Student: The target is metallo-beta-lactamase domain-containing protein 1 from Schistocephalus solidus: MYRFVCVRPGNANTSSDGIFSAECSISLILGAFNILFDPGSPWDGLLITKMLSDHGLKSSEVAFVVCSHPHIDHVGNLNFFPDATIVVGTEVTKHDELYQHPISYNNPFRIDDKVEIIFTPGHTESDVSLVVRDTEDYGTVVLTGDVFENEHDIGQPSLWMNNSINPALQDQSRKNLLKIADYIVPGHGAAFHVSDVSNII

The starting binder is a nanobody, numbered sequentially rather than by an antibody scheme: QVQLVESGGGLVQPGGSLRLSCVDSRSILSRYSSNWYRQAPGKERELVAALSRTGDLFYADSVKGRFTISRDNAKNTVYLQMRDLKPEDTAVYYCNLKSDSHPFGLPWGQGTQVTVSS

Co-folded model of the target and the binder:
Amino acid sequence: MYRFVCVRPGNANTSSDGIFSAECSISLILGAFNILFDPGSPWDGLLITKMLSDHGLKSSEVAFVVCSHPHIDHVGNLNFFPDATIVVGTEVTKHDELYQHPISYNNPFRIDDKVEIIFTPGHTESDVSLVVRDTEDYGTVVLTGDVFENEHDIGQPSLWMNNSINPALQDQSRKNLLKIADYIVPGHGAAFHVSDVSNII
Amino acid sequence: QVQLVESGGGLVQPGGSLRLSCVDSRSILSRYSSNWYRQAPGKERELVAALSRTGDLFYADSVKGRFTISRDNAKNTVYLQMRDLKPEDTAVYYCNLKSDSHPFGLPWGQGTQVTVSS
């Protein structure tokens, strides 16, 4: 049985003079395999190592580091995890081996019978989401990166559409994820229960 | 430097048509998704139409069936054909080119004003 741990809920803000600042959500999945999802910006390393230590873990005990997409605030700190399988968008590596078959609609990356990485494009051309079934407290947890920016983007679609390079694909990815998730971890906001937003959908 | 130039706006009566153009002589349009946004006074900029690098189309519900986005790669031009214009379509219209390496898009142009009034 897997457990979801929030390392940090994300945020994003545009100032009145147009300066955009953001911190991504950073999440840890604990179980048969320990998985770090979206390892943040370069300055988030101490936060991550502290959260691992608080759960009795060294960085060497993280089996997978999954970056939902290759934007700068989602791909930090990979050098702390040299023995992990590292996923950046659809690309999968371990040490110097590049896997020749990237993640796609017909080629999800299955970690085990409860955990998989699926292709959910639209925010970029290469976004992936982590699906964790039968979690301790949340049912099916889906960690989406910026396919969902925050829970409010359901009622205010401009929040995700304005950052999308392919809104048609992102809309389809969002719909597909809502069919399978009980609990969504968005890229730049607190995690939320799908049941809490179902009346807006 | 990349500079987007929008044109084709103007004053029209309800039910009228306009075709907006967006030109950038320095870009290769096939490398980008092409987008049209609009911004009415006191409102946030909103996406109205998108054409992805691979040809996927998106339209906001408020313009679906009335607006058509297209591009001509040989002319480096993105078009927005607007038909059956309504007063609520009144806004400054901006084009925007995005890619994975330019997620906020290339720098905005000055836009083109569309005014729909009786």

How does it sit?

Tutor: Every structure and outcome here is computed, not measured. The nanobody mainly covers target residues M161 to A168. Its framework residues Y37 and R45 hydrogen-bond to target N162, while its L47, A50 and F58 gather around target P167. CDR2 and CDR3 both reach target E125, and CDR3 extends to target H71 and F20. This design is our reference until a mutant improves on it.

Student: Binder A50, in CDR2, rests against target P167. What happens with A to Y at position 50?

Tutor: The replacement is predicted to destabilize the complex greatly. No reliable binding arrangement emerges, probably because a tyrosine ring cannot fit where a methyl group meets the proline.

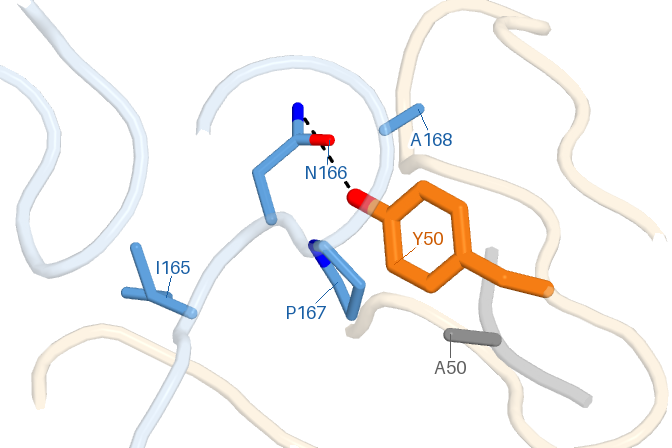
A to Y at position 50 near target I165, N166, P167 and A168, with the old side chain gray, the new one orange and target residues blue. Dashes in these pictures mark polar contacts in a single prediction; a bond that most other predictions lack is treated as absent in the text.

Student: In CDR1, S33 hydrogen-bonds to the backbone of target I165. What about S to A at position 33?

Tutor: The calculation is roughly indifferent, so the reference stays. Alanine only grazes I165, and binder Y37 loses its packing against target N162. The serine's hydrogen bond apparently brings little net benefit.

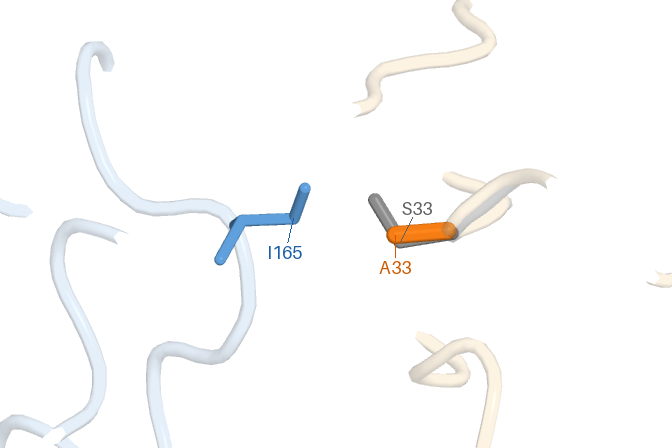
S to A at position 33, beside target I165.

Student: K98, in CDR3, hydrogen-bonds to the target backbone at N162 and S164. How does K to G at position 98 fare?

Tutor: It is strongly disfavored by the calculation, and the mutant cannot be placed with confidence. Lysine's ammonium group likely anchors CDR3 to backbone carbonyls. Glycine removes that anchor and may also loosen the loop.

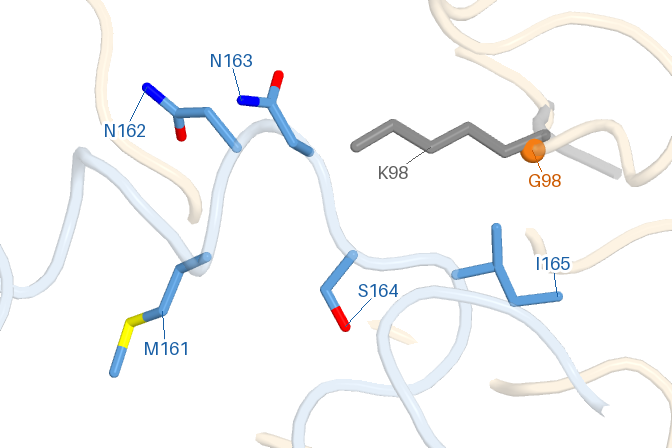
K to G at position 98, laid onto the earlier design's pose, with target M161 through I165.

Student: Binder R53 forms a salt bridge with target E125, and binder D56 hydrogen-bonds to target N166. Suppose we combine R to H at position 53 with D to Q at position 56?

Tutor: Together they are predicted to destabilize the complex severely, leaving no trustworthy pose. Histidine is shorter than arginine and mostly neutral, while glutamine changes both the reach and the charge of aspartate. Either replacement could be responsible.

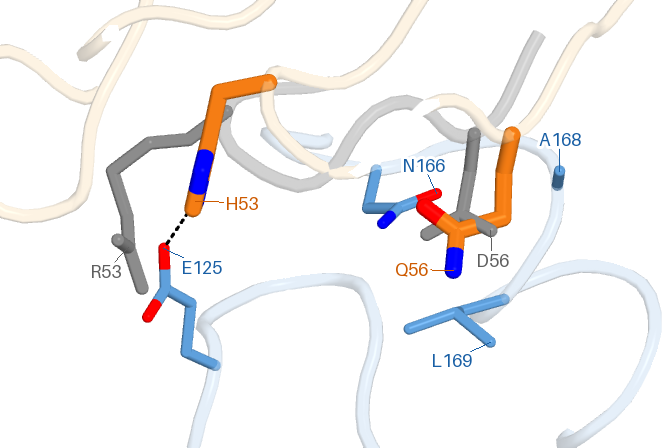
R to H at position 53 and D to Q at position 56, with target E125, N166, A168 and L169.

Student: Another mutant pairs D to T at position 56, again N166's partner, with D to E at position 100. Binder D100 lies against target T124 and E125 and hydrogen-bonds to the latter's backbone. What follows?

Tutor: This pair is heavily disfavored by the calculation, and its placement is uncertain. Threonine may fall short of N166, or glutamate may push its charge toward E125, but this mutant cannot separate the two effects.

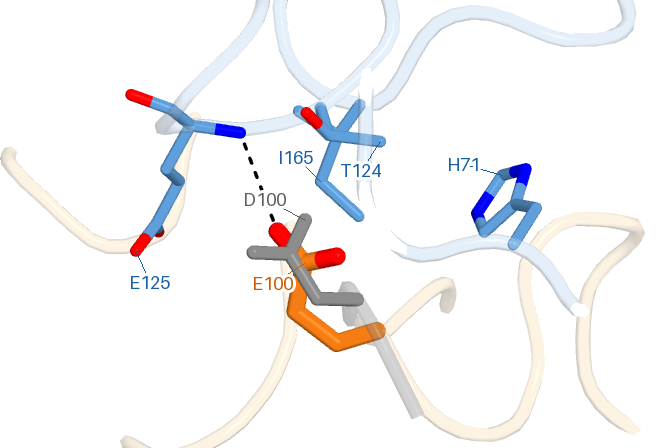
D to E at position 100, with target H71, T124, E125 and I165.

Student: What about S to K at position 34 with S to N at position 99? Binder S34 has no consistent target contact, and S99 just brushes target I165.

Tutor: The pair is predicted to stabilize the complex, and both replacements enter the reference. K34 still lacks a steady partner and N99 still only brushes I165, although a hydrogen bond appears between binder E44 and target Q156. The local contacts do not explain the gain, and this mutant alone credits neither replacement.

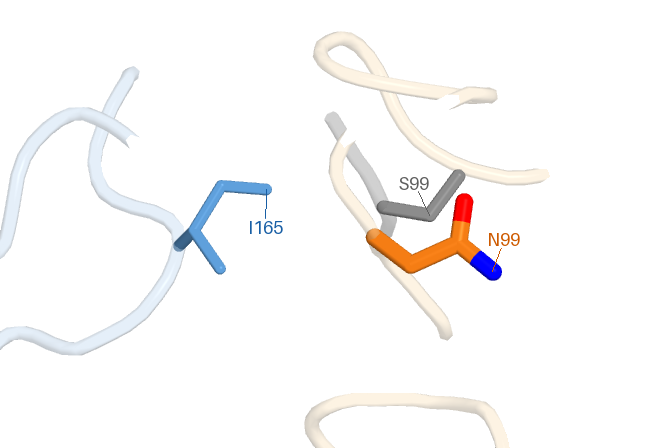
S to N at position 99, next to target I165.

Student: In this reference, CDR3's P103 lightly touches target H71 and I165. What does P to V at position 103 do?

Tutor: It is disfavored by the calculation. Valine settles against H71, but the bond from binder E44 to target Q156 disappears. Perhaps a little nonpolar contact does not repay the loss of proline's rigidity.

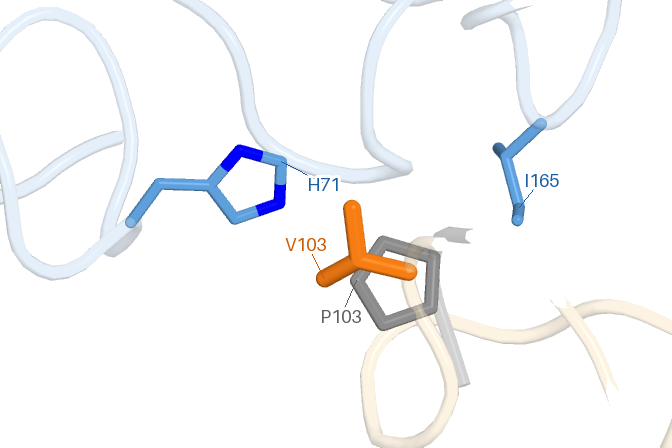
P to V at position 103, with target H71 and I165.

Student: Binder N99 makes only glancing contact with target I165. What if we make N to S at position 99, keeping K34?

Tutor: That reversal is predicted to destabilize the complex, so N99 stays. Serine touches I165 just as faintly. Asparagine therefore contributes when K34 is present, possibly by shaping CDR3, though the contacts show no cause.

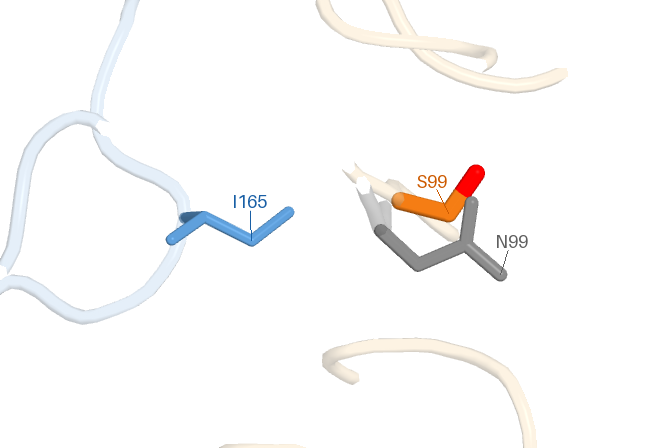
N to S at position 99, beside target I165.

Student: Back at binder P103, with its light touch on target H71 and I165, how does P to R at position 103 fare?

Tutor: It is favored by the calculation and becomes the reference. Arginine both lies against H71 and hydrogen-bonds to it. Since valine supplies packing without a gain, the polar reach of the guanidinium group is the likelier benefit.

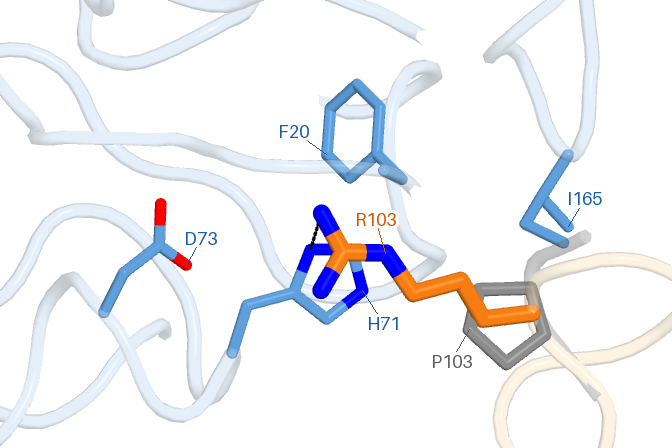
P to R at position 103, with target F20, H71, D73 and I165.

Student: Given that packing and hydrogen bond between binder R103 and target H71, what about R to K at position 103?

Tutor: Lysine is predicted to destabilize the complex sharply, so R103 is kept. The packing against H71 survives, but the hydrogen bond does not. Positive charge alone seems insufficient, and arginine's flat, multi-donor tip probably supplies the geometry this site needs.

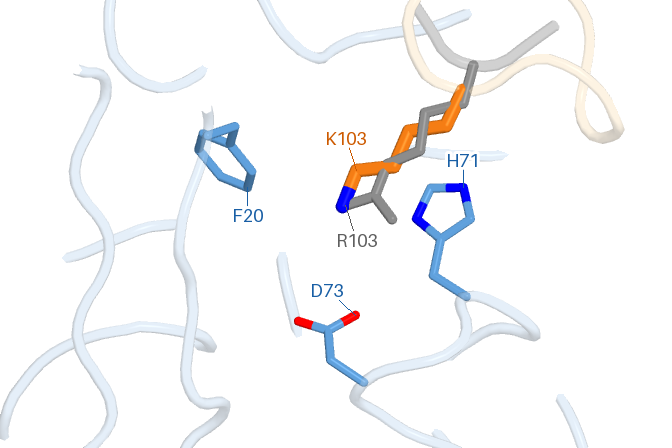
R to K at position 103, with target F20, H71 and D73.

Student: Binder D100 bonds to the backbone of target E125 while sitting near its negative side chain. What comes of D to K at position 100?

Tutor: The charge reversal is disfavored by the calculation. Lysine loses the backbone bond and hardly meets E125, forming no salt bridge. Aspartate's fit apparently outweighs the cost of neighboring like charges.

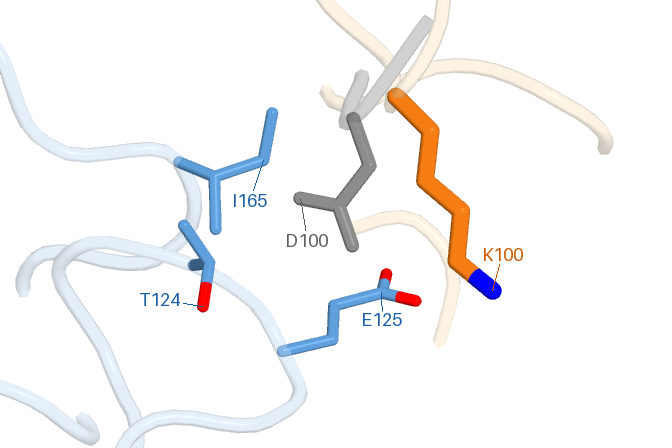
D to K at position 100, with target T124, E125 and I165.

Student: Binder S33 still hydrogen-bonds to the backbone of target I165. And S to G at position 33?

Tutor: This replacement is predicted to stabilize the complex and is carried forward. Glycine has no persistent target contact, but binder F58 gains packing against target D171. Because alanine makes little difference, losing the hydroxyl is unlikely to be the whole explanation. Glycine's extra room or backbone freedom may let the surfaces settle together.

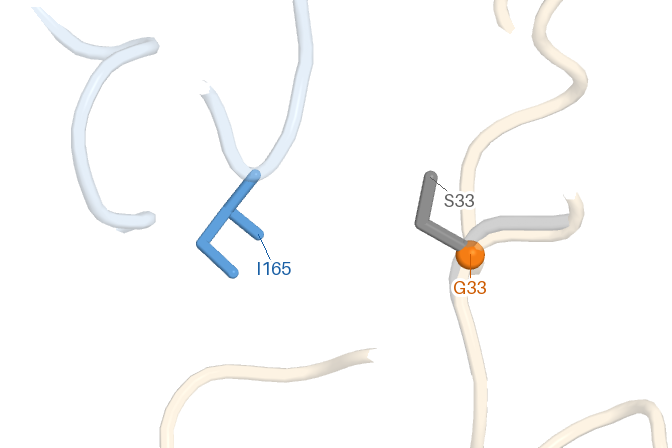
S to G at position 33, beside target I165.

Student: In CDR2, S52 now sits against target N166 and hydrogen-bonds to it. What happens with S to A at position 52?

Tutor: Predicted stability is about unchanged, and the reference keeps serine. Alanine retains the packing and loses the bond, while binder T54 forms its own hydrogen bond to N166, which may compensate.

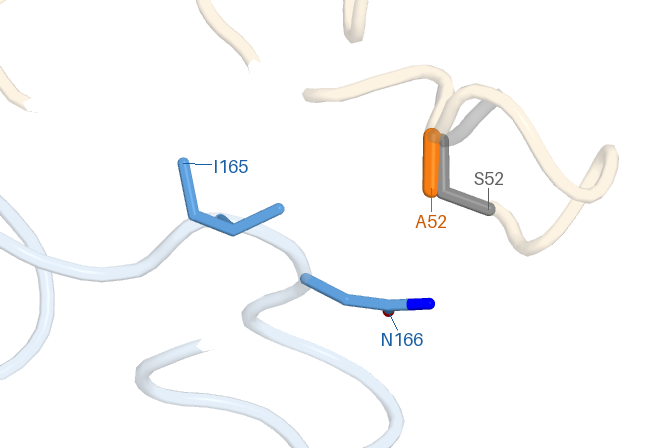
S to A at position 52, with target I165 and N166.

Student: Binder D100 contacts target T124 and E125, with its backbone bond to E125 intact. What does D to E at position 100 do alone?

Tutor: It is strongly disfavored by the calculation, with no dependable pose. The extra methylene plausibly spoils the backbone bond while preserving the repulsion. This could also account for the earlier pairing with T56, though threonine's own effect remains unknown.

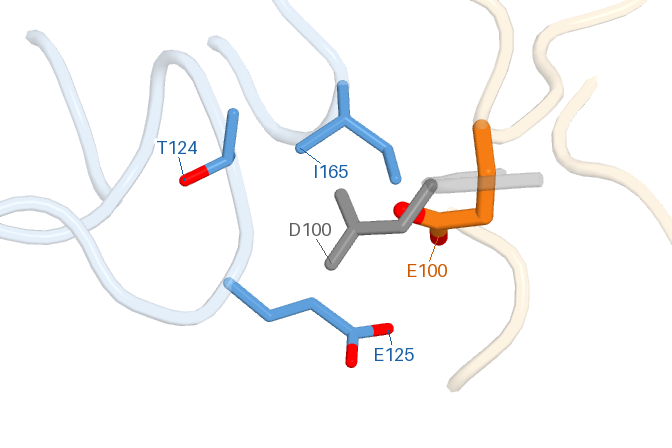
D to E at position 100, with target T124, E125 and I165.

Student: Starting from those same aspartate contacts, what about D to N at position 100?

Tutor: Asparagine is predicted to destabilize the complex greatly, so D100 remains. The nanobody shifts, and N100 merely skims target T124, E125 and I165. Taken with glutamate and lysine, this suggests that the site needs both a short side chain and a carboxylate to accept the backbone hydrogen bond.

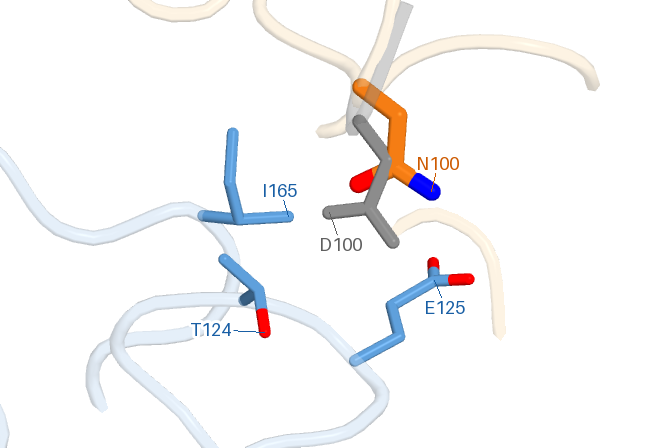
D to N at position 100, with target T124, E125 and I165.

Student: Which design comes out best overall?

Tutor: The one carrying S to G at position 33, S to K at position 34, S to N at position 99 and P to R at position 103. It is strongly favored over the start by the calculation, and its interface is confidently predicted: QVQLVESGGGLVQPGGSLRLSCVDSRSILSRYGKNWYRQAPGKERELVAALSRTGDLFYADSVKGRFTISRDNAKNTVYLQMRDLKPEDTAVYYCNLKNDSHRFGLPWGQGTQVTVSS

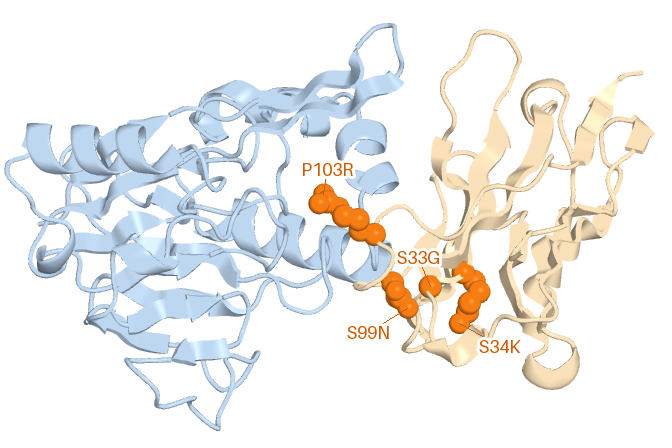
The whole final complex, with the target pale blue, the binder pale orange and side chains that differ from the start as orange spheres.

Student: So what does this target want from a binder?

Tutor: The predictions favor a nonpolar patch of binder L47, a small A50 and aromatic F58 around target M161 and P167. Polar anchors surround it: lysine at 98 for the target backbone at N162 and S164, aspartate at 100 for the backbone of target E125, and arginine at 103 for target H71.

The favored design also keeps binder Y37 and R45 on target N162, binder R53 on target E125, and binder D56 on target N166, although their individual worth is not isolated. Position 52 accepts serine or alanine. Glycine at 33 and asparagine at 99, alongside K34, appear to help indirectly.

The predictions argue against a bulky ring at 50, removing the side chain at 98, and exchanging R53 and D56 together for histidine and glutamine. They also disfavor lysine at 100, valine at 103, and even the seemingly conservative choices of glutamate or asparagine at 100 and lysine at 103.